# Designing a minibinder for a bacterial DUF7716 domain

A phenylalanine on a helix, bordered by aspartates, marks the binding site on this bacterial DUF7716 domain-containing protein. The binder is a three-helix protein of 70 residues. Every structure here is modelled, and each effect rests on a computed assessment of the interface, not a measurement.

Target sequence: MNLDKFYRRKISISEVIDCARLFNDDDTDKFAKFPYIYISSDEDESILDLETVCYLDNGPKIMDGKEVFPDFVNENGLDILCSGDVFMDVYDDLDERYPNFTKDQFIDALNYYMDNDDYIEF

Starting binder: RRRRFRWFKNFNTLAYLIFKLFGLIDKLRKLLIEMRNKGEGKWDDYLIKLAARLIARIKLLIELIKEQEQ

This is the structural model for those sequences.
């Protein structure tokens, strides 16, 4: 599964959820391979919704004890919204417990996980 | 504005990975206690799959942390 065409360009959270669905079948590597999700530092992230604009790119690397973000992230004033492994963990939990979940339920689950470090229960 | 998850971006990546790892280990510990208390015959598919998923994420974080110790 190849997501490179979505990297470093405006994408909605709704579209990122679609990308996660395509990754759902790769149990061994999906937590390592799903991209990091970034959002502008200037955005008011008090409310996430399906139309929130974000960006996909590689995660940061550690060099000499310091985080090194991709050039695109630094040049465009982006911050981490969610790491790829967290996004996929939330997706897998919903897919296992509530296989007909809606994208709105996914947003609720992601916000709950980011607030509580735990999986939502409907 | 900062989300709870986002406040960790002010740490270096190593501190973030270690914090995340301890969180996952604690979740796995609690899950294993629940599984023990239920007994083997009462484990549903979700409990088994969640345990496997937590182990997979823990292994990933350990590998990433090991890369930082170079």
């Amino acid at each position: 599964m190849n997501l490179d065409k979505f990297y470093r360009r405006k994408i909605s959270i709704s579209e990122v959820i679609d990308c996660a669905r395509l990754f759902n079948d790769d149990d061994t590597d999906k937590f390592a391979k799903f991209p990091y999700i970034y959002i502008s530092s200037d955005e008011d992230e008090s409310i996430l919704d399906l139309e929130t604009v974000c960006y996909l790119d590689n995660g940061p690397k550690i060099m000499d004890g310091k985080e090194v973000f991709p050039d695109f992230v630094n040049e465009n004033g982006l911050d981490i919204l969610c790491s790829g492994d967290v996004f996929m963990d939330v997706y897998d939990d919903l897919d296992e417990r509530y296989p007909n979940f809606t994208k709105d339920q996914f947003i609720d689950a992601l916000n709950y996980y980011m607030d509580n470090d735990d999986y939502i229960e409907f | 504005r900062r989300r709870r998850f986002r406040w960790f971006k002010n740490f270096n990546t190593l501190a973030y990975l270690i914090f995340k790892l301890f969180g996952l280990i604690d979740k796995l510990r609690k899950l294993l206690i629940e599984m023990r208390n239920k007994g083997e015959g009462k484990w549903d598919d979700y409990l088994i799959k969640l345990a496997a998923r937590l182990i997979a994420r823990i292994k990933l974080l350990i590998e990433l942390i090991k890369e930082q110790e170079q």

Each step mutates the baseline, the best binder so far.

## R4H, N12G, L64R

Problem: Is the R4H/N12G/L64R variant predicted to bind more tightly than the starting binder?

Solution: Yes, it is predicted to bind more tightly and becomes the baseline. In helix 1, Arg4 lay against target Met114 and Asp115; His4 pairs backbones with Met114 and hydrogen-bonds to Asp117. In helix 3, Leu64 had no stable partner, whereas Arg64 forms a salt bridge with target Asp85 and hydrogen bonds to Ala32's backbone and Tyr36. Loop position 12 remains peripheral. Either end of the binder could contribute.

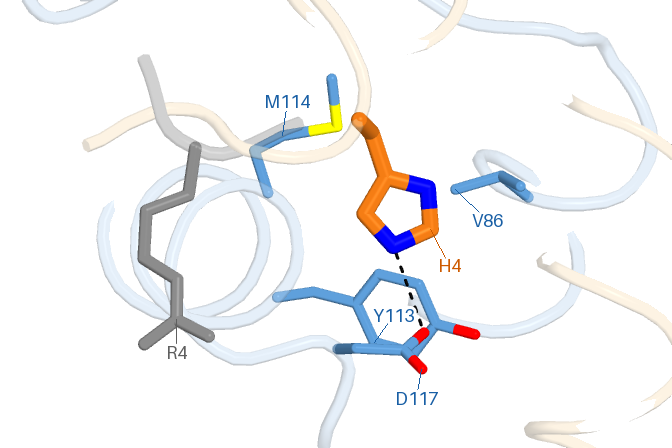
R4H near target Tyr113, Met114 and Asp117, with the old binder laid onto the new pose (old side chain gray, new orange, target blue). Each close-up shows one of several predicted models, with close polar atoms joined by dashes; the discussion ignores those that don't recur across predictions.

## R2N, F8R

Problem: Does R2N/F8R represent an improvement in predicted binding?

Solution: Yes, an improvement, and both mutations are kept. Loop residue Asn2, like arginine, only grazes the target. In helix 1, Arg8 retains phenylalanine's contact with target Ile80 but leaves Pro60 and Phe69. Binder Lys20 gains a salt bridge to target Asp85 while Lys9 loses one to Asp44, so the contacts offer no clear explanation.

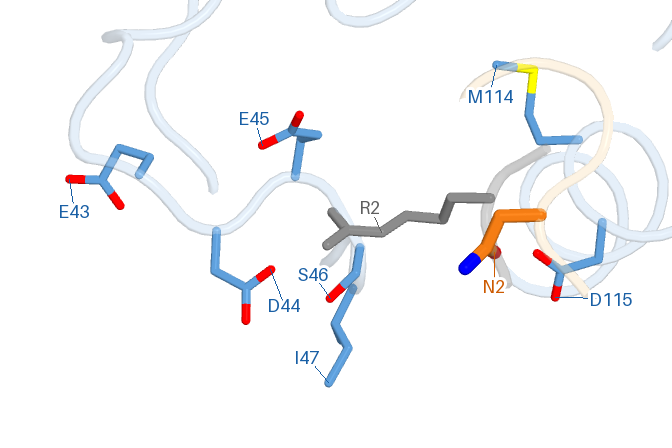
R2N near target Ser46, Met114 and Asp115.

## F5R, K20Q, Y46D, L50E

Problem: Will F5R/K20Q/Y46D/L50E let the binder engage the target more strongly in the model?

Solution: No, far less strongly. Arg5 turns packing on target Glu45 into a salt bridge, but Gln20 in helix 2 gives up lysine's bonds to target Ser83 and Asp85. In helix 3, Asp46 loses tyrosine's hold on target Asp93, Glu96 and Arg97, and Glu50 trades packing on Tyr119 for a place near Asp93. Like-charge repulsion probably contributes.

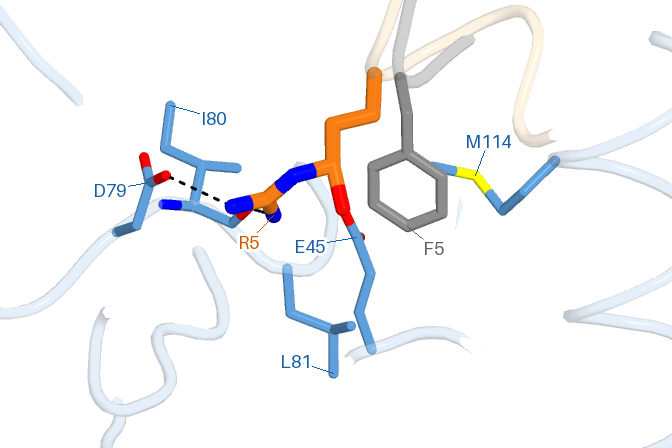
F5R near target Glu45, Asp79 and Ile80.

## F19W, G23A, R64Q

Problem: Say whether F19W/G23A/R64Q raises predicted binding.

Solution: It doesn't; it lowers it. In helix 2, Trp19 still rests on target Asp117, and Ala23 still only brushes it. Neutral Gln64 forfeits arginine's salt bridge to target Asp85, a plausible cause, though binder Thr13 also leaves target Ile62.

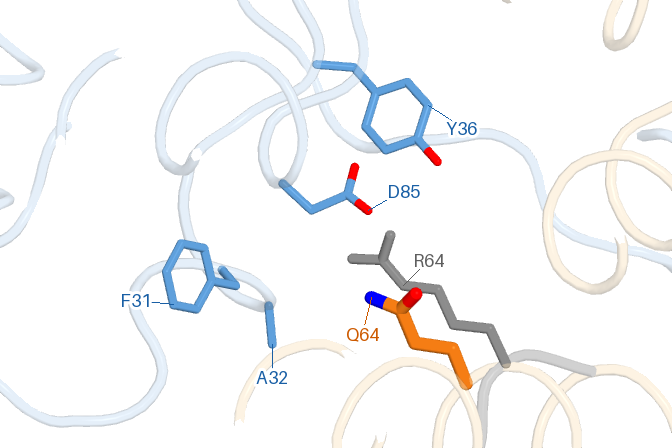
R64Q near target Phe31, Tyr36 and Asp85.

## N2K, Y46N, A56M

Problem: Categorise N2K/Y46N/A56M by predicted effect: affinity-enhancing, affinity-reducing or affinity-neutral.

Solution: Strongly affinity-reducing in the prediction, with no reliable pose to inspect. Asn2 was peripheral, but Asn46 removes the ring that lay across target Asp93, Glu96 and Arg97. Methionine may also crowd target Phe31, which little Ala56 touched from helix 3.

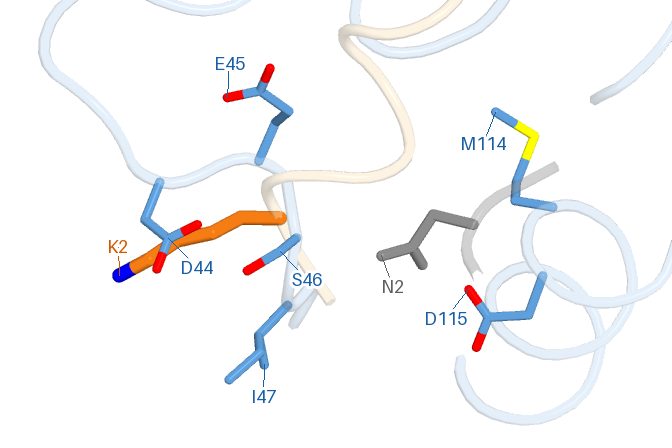
N2K laid onto the earlier pose, near target Met114 and Asp115.

## L24Y, L60I

Problem: Is L24Y/L60I expected to bind more tightly than the baseline?

Solution: No; predicted binding is much weaker. In helix 2, Leu24 hardly reached the target; Tyr24 meets Phe31 and hydrogen-bonds to Asp89. In helix 3, Ile60 keeps target Phe31 but loses Ala32. Binder Arg53, Ala56 and Arg57 all shed contacts, suggesting that the new shapes disturb helix 3's fit.

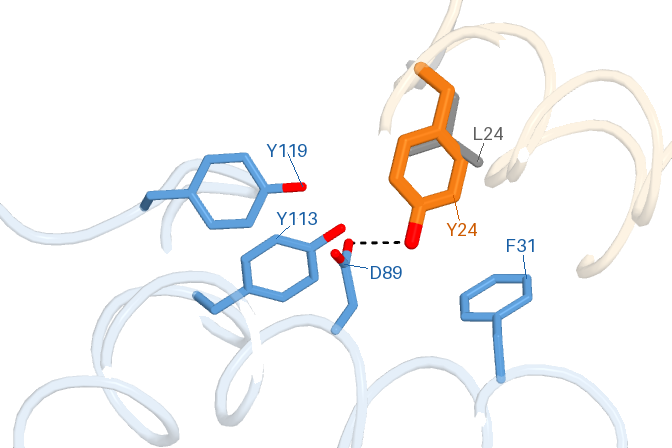
L24Y near target Phe31 and Asp89.

## T13K, R53K

Problem: Does T13K/R53K improve modelled binding?

Solution: No, it is a large regression, and the pose is uncertain. Thr13, in helix 2, touched target Ile62 and hydrogen-bonded to Glu67. Arg53, in helix 3, lay against target Phe31 and bridged to Asp89, Asp93 and Glu96. Lysine keeps that charge but may lack the breadth to span those partners.

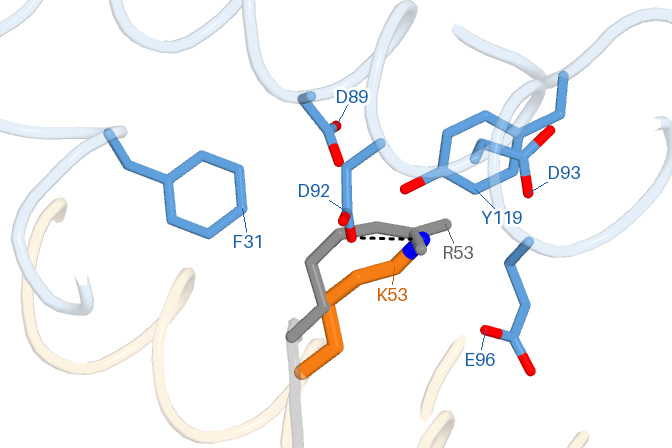
R53K near target Phe31, Asp89, Asp93 and Glu96.

## Y16K, K49D, R64L

Problem: Is Y16K/K49D/R64L predicted to engage the target more strongly?

Solution: No, much less strongly, and no trustworthy complex emerges. Tyr16 only skimmed target Val86. Asp49 puts an acid where lysine lay against target Glu96, and Leu64 cannot pair with Asp85. Both plausibly worsen the charge match along helix 3.

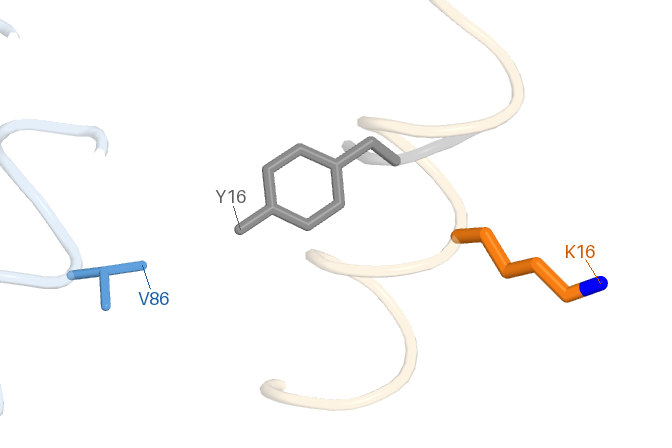
Y16K laid onto the earlier pose, near target Val86.

## F5A, G23K, R57Y, Q68N

Problem: Say whether F5A/G23K/R57Y/Q68N raises computed binding.

Solution: It doesn't; it lowers it sharply, leaving the pose unresolved. Ala5 and Asn68 shorten side chains that touched target Glu45 and Ile62, while Lys23 adds bulk near Asp117. A likely liability is Tyr57 in helix 3, which cannot reproduce arginine's salt bridges to target Asp85 and Asp89.

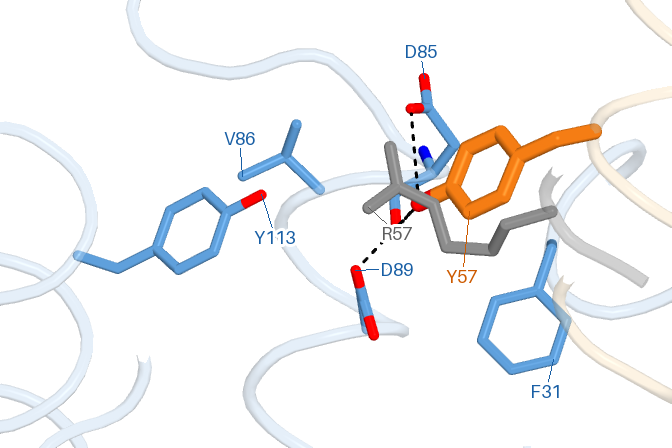
R57Y near target Phe31, Asp85 and Asp89.

## K20H, K49Y

Problem: Is K20H/K49Y predicted to enhance affinity, reduce it or leave it alone?

Solution: It greatly reduces predicted affinity, and the binder cannot be placed with confidence. Lys20 bonded to target Ser83 and Asp85, and Lys49 rested on Glu96. Largely uncharged rings probably suit these acidic neighbours less well.

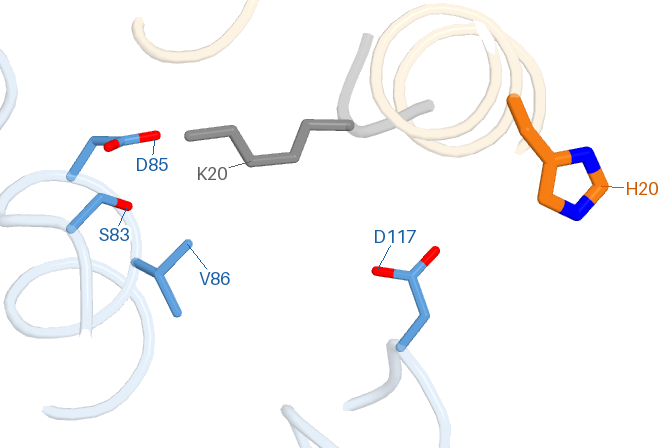
K20H laid onto the earlier pose, near target Ser83 and Asp85.

## N2K, G23R

Problem: Does N2K/G23R bind more tightly in the model?

Solution: No; modelled binding is far weaker. Lys2 reaches target Glu45, and Arg23 forms a salt bridge with Asp117, which glycine scarcely met. However, binder Arg3 and His4 lose their backbone bonds to target Met114, and His4 releases Asp117. The new contacts apparently fail to repay that loss.

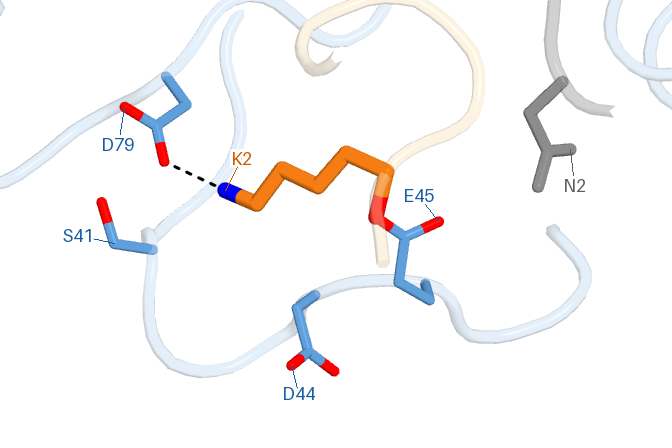
N2K near target Asp44 and Glu45, with the old binder laid onto the new pose.

## K9M, Y46F, A56L

Problem: Is K9M/Y46F/A56L a predicted improvement?

Solution: No, a steep regression, without a dependable pose. Met9 removes the helix 1 charge that paired with target Glu45. Phe46 keeps the ring but lacks the hydroxyl for bonding to target Asp93, and Leu56 adds bulk against Phe31. Any of these could matter.

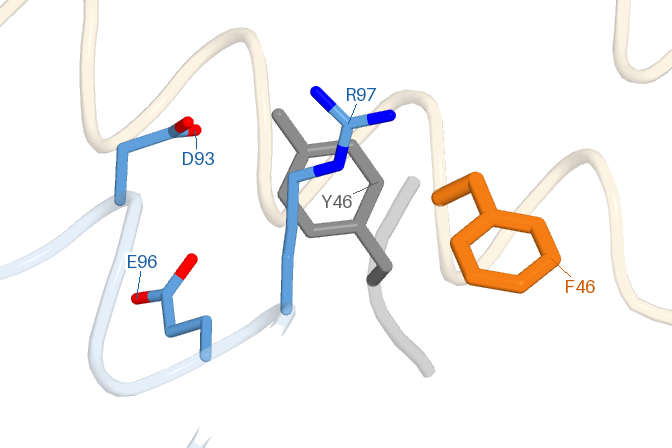
Y46F laid onto the earlier pose, near target Asp93, Glu96 and Arg97.

## R3K, H4L, A56Q

Problem: Should R3K/H4L/A56Q engage the target more strongly, as modelled?

Solution: No, far less strongly. Lys3 and Leu4 retain backbone bonds to target Met114, but position 3 loses Asp115 and Asn116, and leucine cannot supply histidine's hydrogen bond to Asp117. Gln56 still touches target Phe31, while binder Lys20 switches from target Asp85 to Asp117. Lost polar anchoring may be responsible.

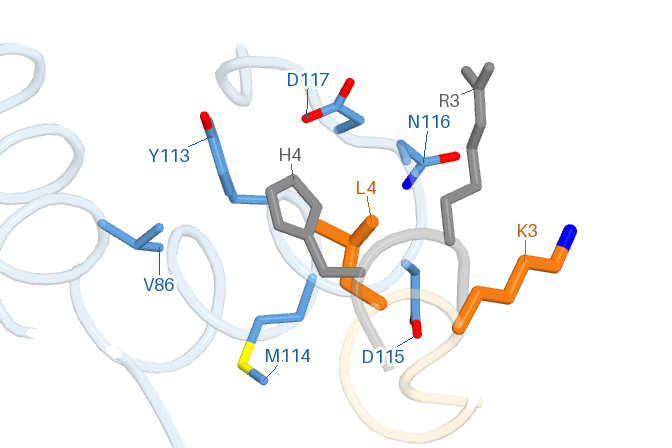
H4L and R3K near target Met114, Asn116 and Asp117.

## R1Q, K27E, R53V

Problem: Say whether R1Q/K27E/R53V raises expected binding.

Solution: It doesn't; it lowers it greatly, and the pose is in doubt. Arg1 was marginal, but Glu27 reverses a helix 2 charge that paired with target Asp117. Val53 has neither arginine's reach nor its charge for target Asp89, Asp93 and Glu96. Both changes probably hurt.

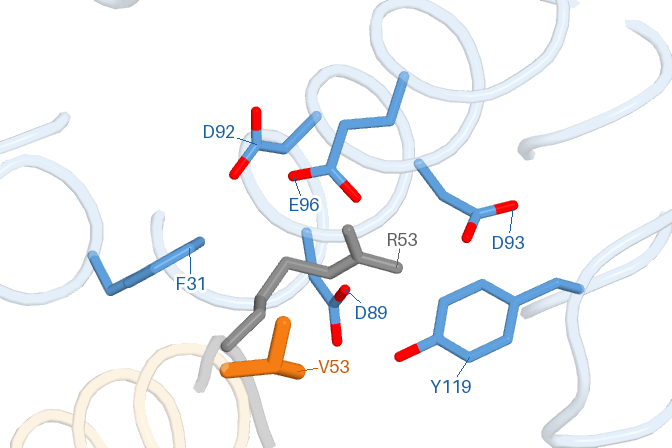
R53V laid onto the earlier pose, near target Phe31, Asp89 and Asp93.

## K9S, L24D

Problem: Categorise the predicted effect of K9S/L24D on affinity.

Solution: Strongly affinity-reducing in the model, which finds no convincing pose. Ser9 cannot keep lysine's salt bridge to target Glu45. Asp24 replaces a leucine near target Asp89, where it may be repelled; it might also unsettle the binder's own packing.

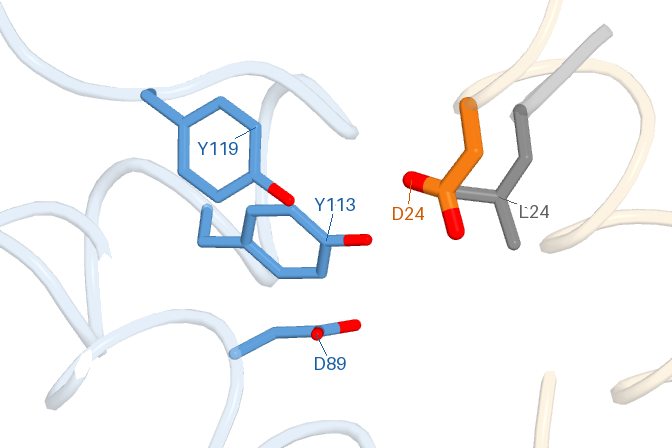
L24D near target Asp89, Tyr113 and Tyr119.

## R3F, R8M, F19Y

Problem: Is R3F/R8M/F19Y predicted to bind more tightly?

Solution: No; computed binding is much weaker. Phe3 abandons the target's Met114–Asn116 stretch and merely grazes Ser46. Met8 and Tyr19 lose their predecessors' packing on target Ile80 and Asp117. Binder His4 also loses its backbone bond to target Met114, suggesting that the N-terminus slips.

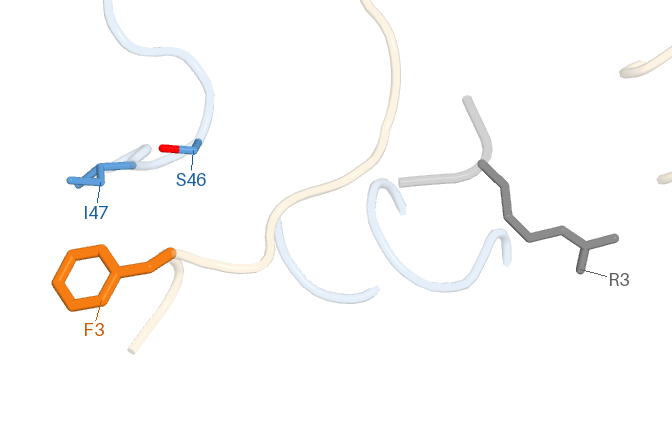
R3F near target Ser46 and Ile47, with the old binder laid onto the new pose.

## R3L, T13L, F19W, Q68A

Problem: Does R3L/T13L/F19W/Q68A improve predicted binding?

Solution: Yes, an improvement, and it becomes the baseline. Leu3 gives up target Asn116 but keeps the Met114 backbone bond and rests on Asp115. Leu13 extends threonine's packing on target Ile62 and Glu67 to Pro60, plausibly covering this greasy patch better. Trp19 and Ala68 keep target Asp117 and Ile62 respectively. Binder Arg8 and Tyr46 gain bonds to target Asp79 and Arg97. No single mutation can take the credit.

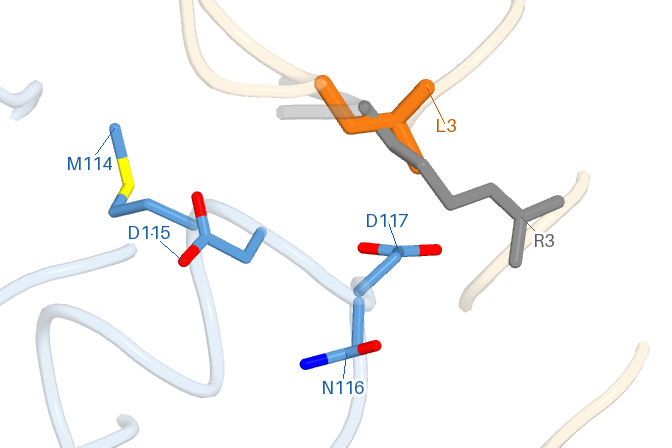
R3L near target Met114 and Asp115.

## N2R, H4R, K20Q

Problem: Will N2R/H4R/K20Q strengthen engagement in the model?

Solution: No, it weakens it greatly. Arg2 and Arg4 add salt bridges to target Asp115 and Asp117, but binder positions 3 and 4 lose their backbone bonds to target Met114. Binder Lys27 loses its Asp117 salt bridge, and Gln20 drops target Ser83 and Asp85. The new pairings seem a poor exchange.

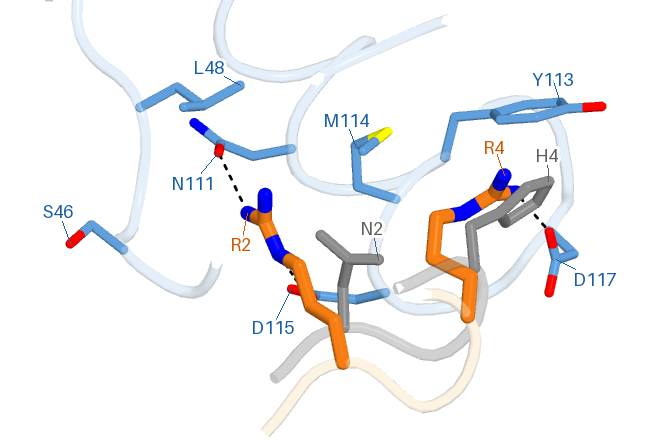
N2R and H4R near target Met114, Asp115 and Asp117.

## What the target wants

The best design is the baseline formed by R3L/T13L/F19W/Q68A. Its interface is confidently modelled, and its predicted binding far exceeds the start's.

Final binder: RNLHFRWRKNFGLLAYLIWKLFGLIDKLRKLLIEMRNKGEGKWDDYLIKLAARLIARIKLLIERIKEAEQ

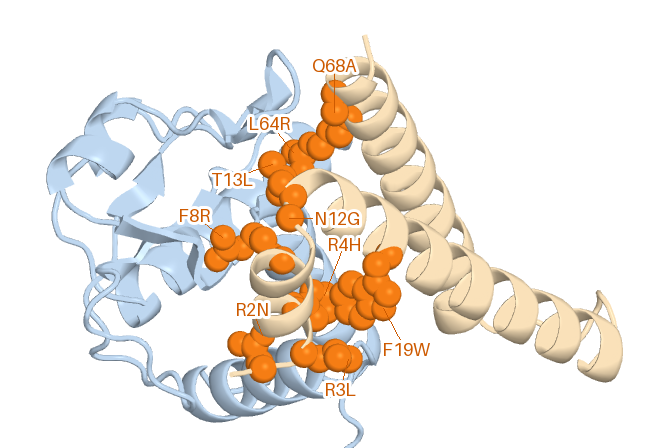
The final complex, with the target pale blue, the binder pale orange and side chains that differ from the start as orange spheres.

Mutations always came in groups, so individual preferences are inferences. The predictions favor long, basic binder side chains facing the target's acids: Arg53 at Asp89 and Asp93, Arg57 at Asp85 and Asp89, Lys20 and Arg64 at Asp85, Lys27 at Asp117, Lys49 at Glu96, and Arg8 and Lys9 at Asp79.

They also favor close packing, with small Ala56 and nonpolar Leu60 on target Phe31, Leu50 on target Tyr119, and Leu13 on target Pro60 and Ile62. Binder Tyr46 offers both a ring and a hydroxyl to target Asp93 and Arg97, while Leu3 and His4 hold the backbone of target Met114.

The predictions disfavor acids facing this acidic surface, extra bulk at binder positions 23 and 56, and new salt bridges that come at the cost of the N-terminal backbone pairing.